A binder for this site on a LytR/AlgR family response regulator transcription factor from Gemmiger had to solve two chemical problems at once. It had to cover leucines and prolines, which offer mostly nonpolar surface, while accommodating the arginines and acidic residues around them, whose charges are costly to bury without a partner. The structures and outcomes described here were all computed, and none was tested by experiment.

Target sequence: MQRLILYTPLADESRRLQQAVRSRMAAAGDEELQYLSFADAEAAAREIQTNGATLIGWDVSTEAARRALLPARAVCRSAFLLAIAERDTSPLLFLTPGIGPDSLVLRPVEKGEAERAAAEMAAELFRQAADDRRSFVIHSREGNRTVLYSSIYYFEARGRKIYLRLENQEIGFAGTLEQLETRLPPNFRRTHRSFVVNTDKIDRVLLTENTVVLWNGLSVPLSRSYKKEIKELPYG

Starting binder, a 112-residue nanobody: EVQLVESGGGLVQAGGSLRLSCVASGITFGSKMMAWYRQPPGNERDWVATIISGLTFYADSVKGRFTVSRDNAKNTLYLQMNSLEPEDTATYYCWDRKSRIWGQGTLVTVSS

Predicted starting complex, target first:
Amino acid sequence: MQRLILYTPLADESRRLQQAVRSRMAAAGDEELQYLSFADAEAAAREIQTNGATLIGWDVSTEAARRALLPARAVCRSAFLLAIAERDTSPLLFLTPGIGPDSLVLRPVEKGEAERAAAEMAAELFRQAADDRRSFVIHSREGNRTVLYSSIYYFEARGRKIYLRLENQEIGFAGTLEQLETRLPPNFRRTHRSFVVNTDKIDRVLLTENTVVLWNGLSVPLSRSYKKEIKELPYG
Amino acid sequence: EVQLVESGGGLVQAGGSLRLSCVASGITFGSKMMAWYRQPPGNERDWVATIISGLTFYADSVKGRFTVSRDNAKNTLYLQMNSLEPEDTATYYCWDRKSRIWGQGTLVTVSS
């Protein structure tokens, strides 16, 4: 569940920012976002440290608020941080690598600034969702693993498991190549009853040897029934 | 892979001008925070200027003389330095919030 943690002591500011984000999320479609708003910086910091955050909005105007943020920021450096500041707050106090804001809104937080900040936060959320679509997700009892499609050389079926090949390792999981084929990007093609190859990884095809050679020196078999389609692919 | 490369430093007379560039690769600019810092000889790295969300901020010692700007199409951050003083002598670094990396620096020397 994606999470917005918003700390500001000003209730009107909290409502305006939250409503702007809700409007952007409703217009953009199907991403879910949990909204958590705090008037107390220490409570918000504990929430981040305990459960993480995807998006953070934080009033950085006081030393106490900046101090509360630092340990929470240390455990979520990749989260998008919107800083909310007074116009007369010294930039030295919050424009620091330790706080590392991604975006800034200066008080008073009027409707236009709230909408701009919300647009930035929503865009970050949707960029992350799009990046997830560039990845293959392996589901297991120990949790999920994600692997970029661009790092995968091939999938191999062995018994009741499939083995995903990376440059230097393999990852096994339950499944069938038939199930995978319906979900893989179109650059993944079957070469054998037991192999699906990332065609972006093909160095050359050795037709007389029934073999596909990959850029890292690996080889996979090419069965007769798949030769026609593989011959016609562009590869380098 | 994100890389930041500063350029444009050199030797200049007091009162002169220089324009520094920081070219980023592996990242697309936007409203993300980027900053210039400088390290005078024998001293700690000091904040100079920041651009964030279309806003610009400057250290008091450089206000009115330096201008930070960004060209997102070229993935380049600029620092226009005018009315240079000997106290501006330093190695200038850019910093990128997204990658949390520093560039290698470009030396500016301002002679009396």

Numbering runs sequentially along each chain rather than by an antibody scheme. In the starting model, the binder's CDR2 loop lay against the target's Leu95 and the stretch from Pro101 to Leu106, while CDR3 reached the target's Arg77, Pro97 and Asp102. Every edit was made in the binder, and each round was compared with the baseline, the best design up to that point.

## Round 1: CDR2

Thr50Tyr + Ile52Val + Ser53Tyr + Leu55Lys was predicted to destabilize the complex severely. In the baseline, Thr50 touched the target's Leu95, Ile52 covered Leu95 and Pro101 through Leu104, Ser53 hydrogen-bonded to Ser103 and the Leu104 backbone, and Leu55 rested on Leu104 and Leu106. The variant could not be placed reliably. Two new aromatic rings may have crowded this surface, but no single edit could be blamed.

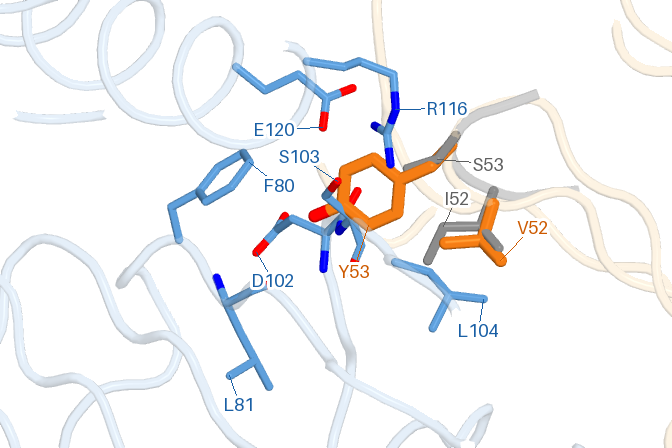
Ile52Val and Ser53Tyr overlaid on the earlier pose near the target's Asp102, Ser103 and Leu104, with old side chains gray, new ones orange and target residues blue. Only one of the repeated predictions is pictured each time, with dashes for its possible hydrogen bonds; the text goes by what most predictions agree on, which may be fewer bonds.

## Round 2: CDR2 and CDR3

Leu55Tyr + Phe57Gln + Arg97Lys was predicted to weaken binding greatly, leaving no trustworthy pose. Phe57 had covered the target's Pro91, Leu95 and Leu104, a nonpolar patch ill suited to an amide. Arg97, though near the target's Arg73, had formed a salt bridge with Asp102 and hydrogen bonds to the backbone of Arg77, Ala79 and Gly100. Lysine keeps the charge but lacks arginine's broad array of hydrogen-bond donors, so either edit might have been costly.

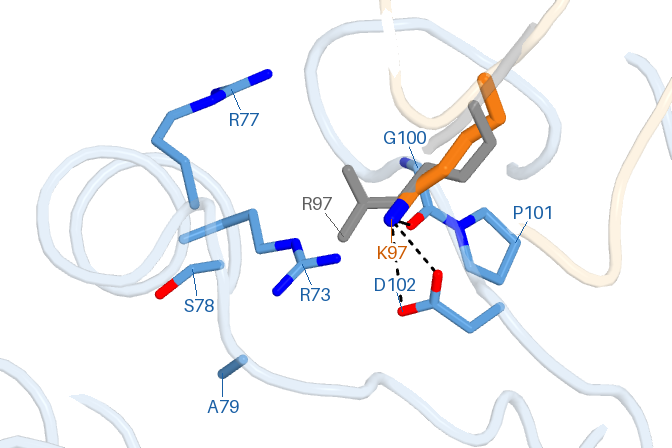
Arg97Lys beside the target's Arg73, Arg77, Ala79, Gly100 and Asp102.

## Round 3: positions 52, 57, 98 and 100

For Ile52Phe + Phe57Ile + Lys98Gln + Arg100Lys, the prediction was again a far less stable complex, with no dependable arrangement. Lys98 had only grazed the target's Glu124, and Arg100 had leaned on Arg77 and bonded to its backbone. The two CDR2 edits preserved hydrophobicity while moving the ring, which hinted that shape mattered around the target's Leu95 and Leu104.

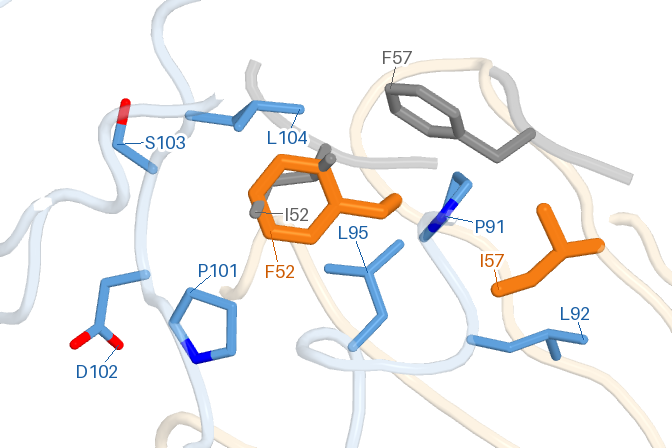
Ile52Phe and Phe57Ile near the target's Pro91, Leu95, Pro101 and Leu104.

## Round 4: position 32

Lys32Leu was predicted to strengthen binding, and it became part of the baseline. This CDR1 lysine had hardly reached the target's Asp102. Leucine instead settled against Phe80, on a target strand, and Glu120, on a helix. The gain probably came from replacing a charge that did little with a side chain able to cover an aromatic ring. Next door, the binder's Met33 traded contact with Leu95 for Asp102.

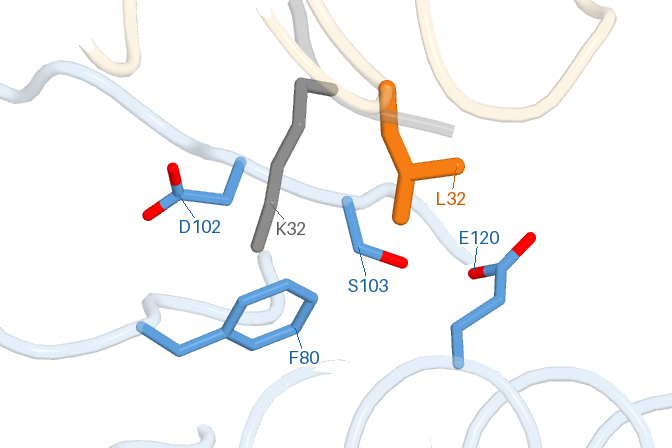
Lys32Leu near the target's Phe80, Asp102 and Glu120, with the old binder overlaid on the new pose.

## Round 5: positions 32, 52 and 98

With Leu32Gln + Ile52Leu + Lys98Gln, predicted binding weakened sharply. Gln32 gave up the target's Phe80 and Glu120, and Leu52 kept most of isoleucine's contacts but lost Leu95. Lys98, which in the new baseline formed a salt bridge with the target's Glu124, became a glutamine with no lasting partner. A new hydrogen bond from the binder's Ser31 to Glu120 apparently could not offset these losses.

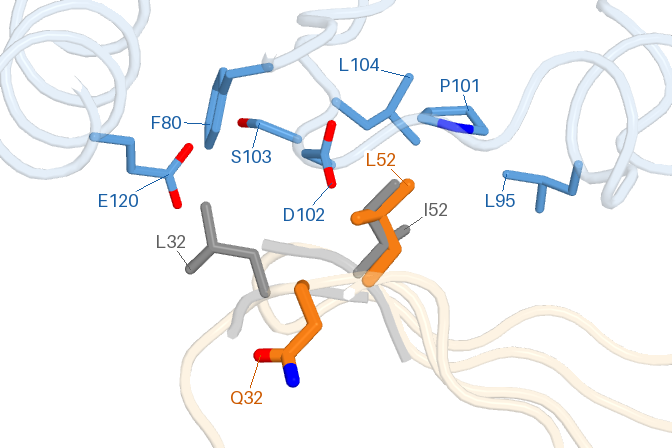
Ile52Leu and Leu32Gln with the target's Phe80, Leu95, Asp102, Leu104 and Glu120.

## Round 6: all three CDRs

A large predicted destabilization followed Met33Val + Ile52Lys + Leu55Val + Lys98Thr, and the binder's placement became uncertain. The valines shortened side chains that had reached the target's Asp102, Leu104 and Leu106, and threonine could not sustain the salt bridge to Glu124. Lysine at 52 also put a charge where isoleucine had met Leu95, Pro101 and Leu104. Any of these could have contributed.

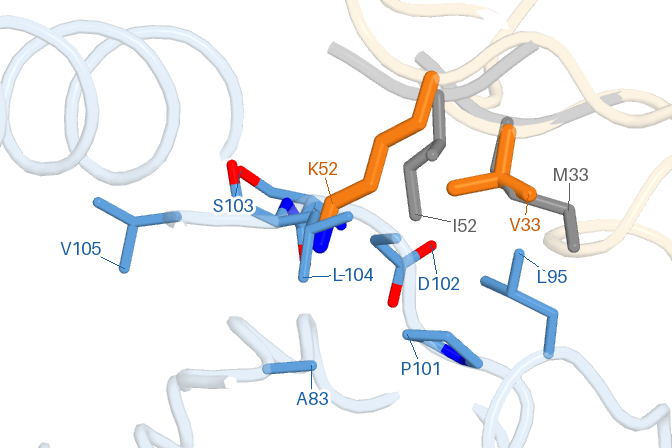
Ile52Lys and Met33Val overlaid on the earlier pose near the target's Leu95, Pro101, Asp102 and Leu104.

## Round 7: position 33

Met33Leu alone was predicted to weaken binding. Methionine had lain against the target's Asp102, whereas leucine only brushed Leu95, Pro101 and Asp102. Elsewhere, the binder's Trp47, Ile52 and Trp95 lost contact with Pro91, Leu95 and Pro97, respectively. A flexible, unbranched chain seemed to fit here in a way that a branched one of similar size could not.

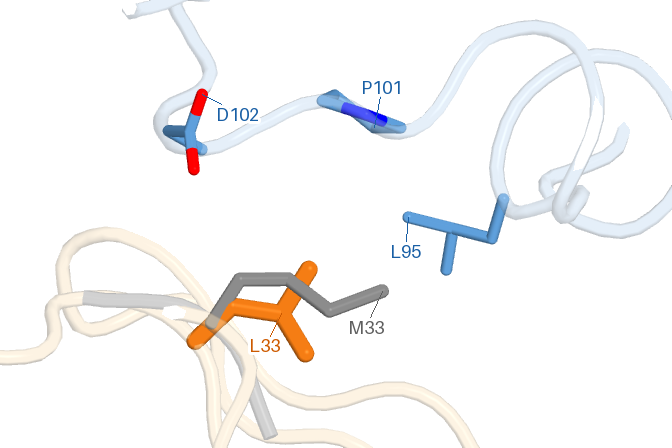
Met33Leu beside the target's Leu95, Pro101 and Asp102.

## Round 8: position 100

Arg100Lys left the predicted stability essentially unchanged, and the baseline stood. Arginine had rested against the target's Arg77, while lysine made no persistent contact, and a few packing contacts shifted elsewhere. Touching a residue of the same charge had apparently been worth little.

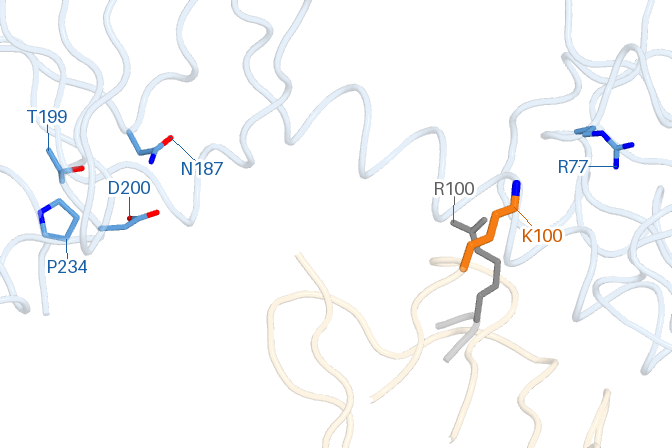
Arg100Lys near the target's Arg77.

## Round 9: positions 32, 33, 55 and 97

Leu32Arg + Met33Tyr + Leu55Trp + Arg97Gln was predicted to destabilize the complex heavily. In a shifted pose, Tyr33 hydrogen-bonded to the target's Leu95 backbone, and Trp55 bonded to the Leu104 backbone while spreading over Arg87, Leu104 and Leu106. However, Arg32 abandoned Phe80 and Glu120, and Gln97 retained only a contact with Gly100, losing the salt bridge and backbone bonds. The new aromatic contacts seemed poor compensation.

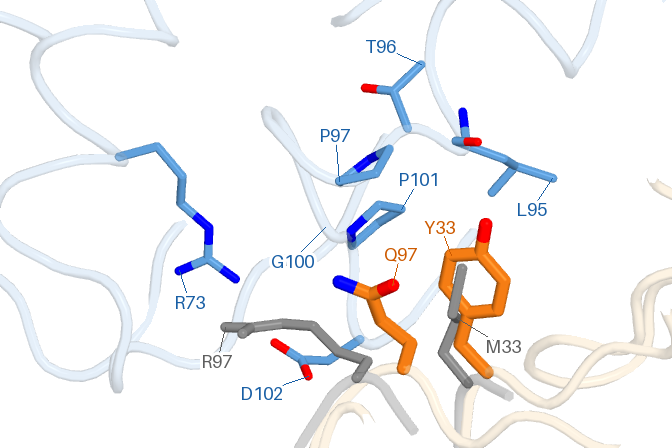
Arg97Gln and Met33Tyr with the target's Leu95, Gly100, Pro101 and Asp102.

## Round 10: positions 32, 52, 97 and 98

Weaker binding was predicted for Leu32Gly + Ile52Val + Arg97Ser + Lys98Ile. Glycine had no side chain to offer the target's Phe80, and Val52 reached only Ser103 and Leu104. Ser97 hydrogen-bonded to Asp102, but the salt bridges from both 97 and 98 were gone. The binder's Met33 and Trp95 picked up Gly100, perhaps filling some of the space arginine had vacated.

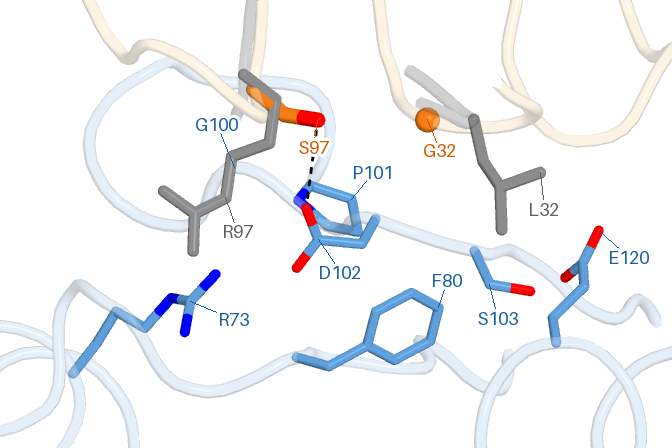
Arg97Ser and Leu32Gly with the target's Phe80, Gly100, Asp102 and Glu120.

## Round 11: position 98

Lys98Arg made no appreciable difference to predicted binding and was not adopted in this round. Arginine kept the salt bridge to the target's Glu124 and added packing against Arg127, whose like charge remained close. The binder's Ile52, Ser53 and Trp95 each lost a contact, although Ser53 gained another. Either cation appeared adequate here.

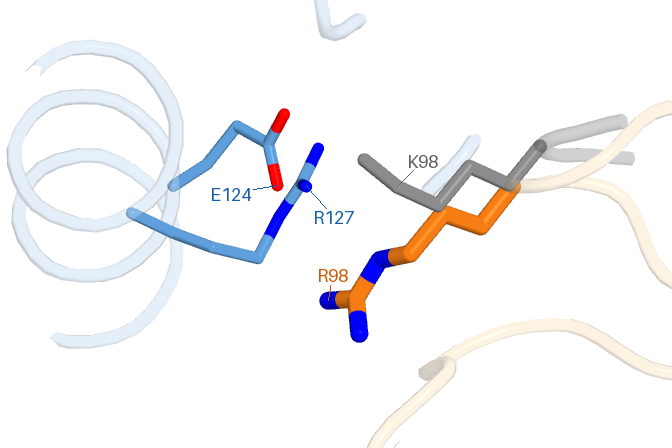
Lys98Arg between the target's Glu124 and Arg127.

## Round 12: positions 31, 52 and 95

The combination Ser31Tyr + Ile52Met + Trp95Glu was predicted to make the complex much less stable, and no credible pose emerged. Ser31 had lacked a steady partner, but Ile52 had touched five target residues and Trp95 had packed against Pro97. Aromatic rings sit well on proline, so a carboxylate was a plausible liability, as was losing isoleucine's shape.

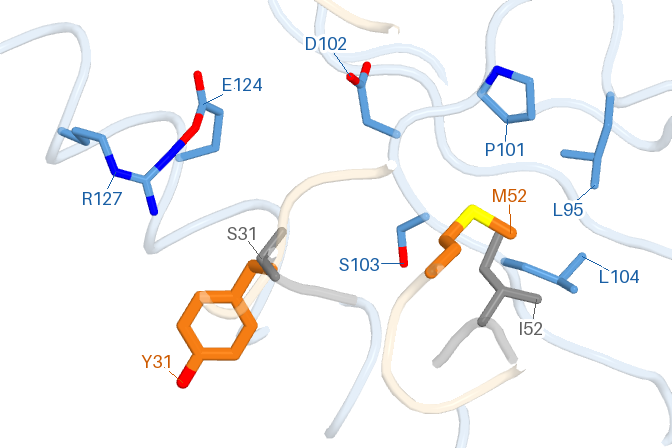
Ile52Met and Ser31Tyr with the target's Leu95, Pro101, Leu104, Glu124 and Arg127.

## Round 13: positions 29, 55 and 98

Phe29Tyr + Leu55Tyr + Lys98Arg was predicted to stabilize the complex, and all three edits were carried forward. Tyr29 rested on the target's Arg127, where phenylalanine had made no steady contact. Tyr55 extended leucine's coverage of Leu104 and Leu106 to Val105, and added hydrogen bonds to the Leu106 backbone and Arg116. Tyrosine's ring and hydroxyl suited this border between nonpolar and polar surface.

Arg98 kept its bridge to Glu124. Since that edit had been neutral alone, the tyrosines were the likelier source of the gain. The result also suggested that Leu55Tyr had not been the main problem in round 2.

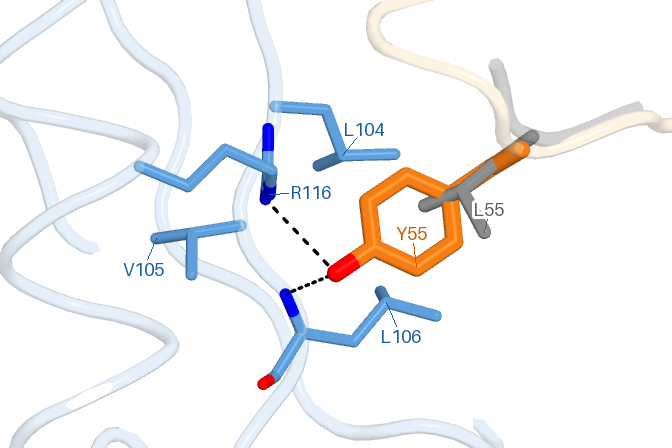
Leu55Tyr with the target's Leu104, Val105, Leu106 and Arg116.

## Round 14: positions 55, 97 and 100

Tyr55Val + Arg97Leu + Arg100Trp brought a steep fall in predicted binding, with the binder no longer reliably positioned. Valine could not supply Tyr55's hydrogen bonds, and leucine could not pair with the target's Asp102 or bond to the Gly100 backbone. Tryptophan replaced an arginine that had bonded to the Arg77 backbone. Trading so many polar interactions for hydrophobic side chains probably caused the loss.

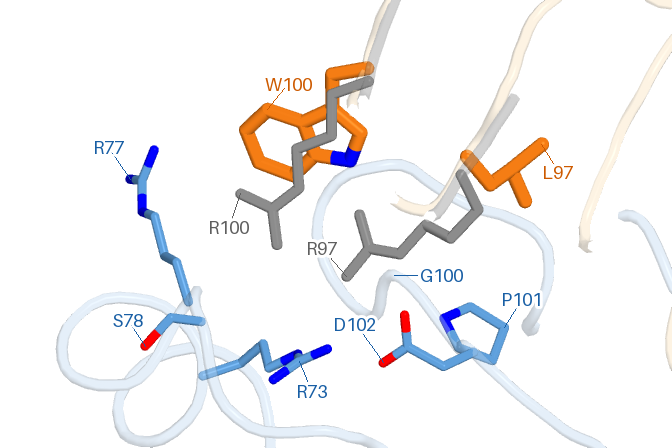
Arg97Leu and Arg100Trp overlaid on the earlier pose near the target's Arg77, Gly100 and Asp102.

## Round 15: positions 32, 50 and 97

The edits Leu32Ile + Thr50Trp + Arg97Ile were predicted to destabilize the complex. Ile32 failed to keep leucine's contacts with the target's Phe80 and Glu120, a hint that hydrophobicity alone was insufficient. Trp50 touched Leu95, just as threonine had. Ile97 lay against Thr96 and Pro97, giving up the salt bridge to Asp102, and the binder's Arg100 lost its backbone bond to Arg77.

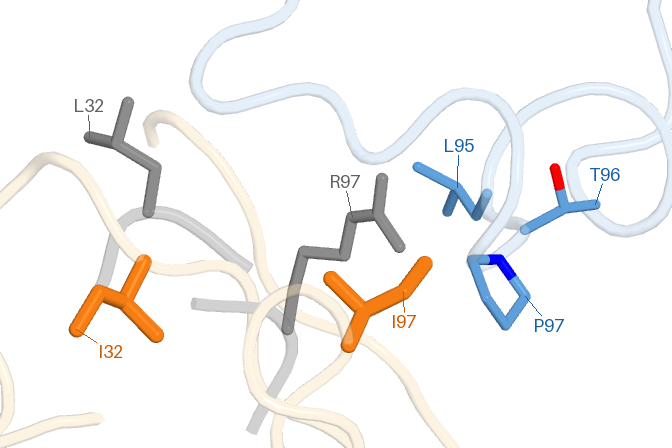
Arg97Ile and Leu32Ile near the target's Leu95, Thr96 and Pro97, with the old binder overlaid on the new pose.

## Round 16: positions 54, 55, 99 and 100

Gly54Ile + Tyr55Arg + Ser99Arg + Arg100Glu was predicted to strengthen binding, and all four edits were kept. Ile54 packed against the target's Arg116, where glycine had made no steady contact. Arg55 surrendered tyrosine's hydrogen bonds but stayed on Leu106 and formed a salt bridge with Glu113, despite the nearby Arg87 and Arg116. Glu100 formed a salt bridge with Arg77, turning like charges into an attractive pair. Arg99, like the serine before it, had no regular partner. The two new ion pairs offered a reasonable explanation, although no edit was isolated.

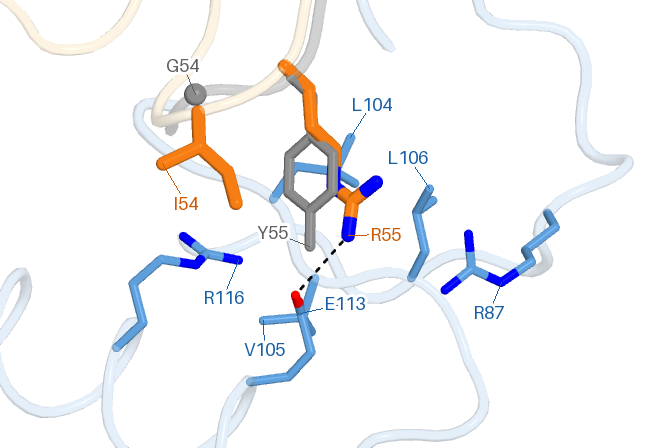
Tyr55Arg and Gly54Ile with the target's Arg87, Leu106, Glu113 and Arg116.

## What the predictions favored

The round 16 design was the best overall, with a confidently modelled interface and predicted binding far stronger than at the start. It differed from the starting binder by Phe29Tyr + Lys32Leu + Gly54Ile + Leu55Arg + Lys98Arg + Ser99Arg + Arg100Glu.

Final sequence: EVQLVESGGGLVQAGGSLRLSCVASGITYGSLMMAWYRQPPGNERDWVATIISIRTFYADSVKGRFTVSRDNAKNTLYLQMNSLEPEDTATYYCWDRRREIWGQGTLVTVSS

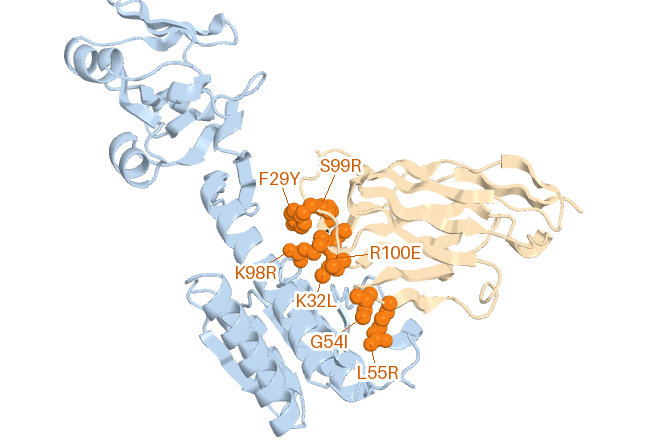
The whole final complex, with the target pale blue, the binder pale orange and side chains that differ from the start shown as orange spheres.

The predictions favored a closely fitted nonpolar center. The binder's Ile52 and Phe57 covered the target's Pro91, Leu95, Pro101 and Leu104 between them, and Trp95 covered Pro97. Replacements at these positions always came with other edits and always fared poorly. The clearest evidence, from single edits, supported leucine over lysine at 32, against the target's Phe80, and methionine over leucine at 33.

Around that center, the predictions favored matched charges: Arg97 for the target's Asp102 and neighboring backbone, lysine or arginine at 98 for Glu124, and Glu100 for Arg77. Position 55 did well with long side chains that could both pack on Leu106 and reach a polar partner, as tyrosine and arginine did. Tyr29 and Ile54 added contacts with the target's Arg127 and Arg116. The changes to avoid were replacing Arg97, removing the positive charge at 98, putting charges in the nonpolar center, and assuming that one hydrophobic shape could stand in for another at 32, 33, 52 or 57.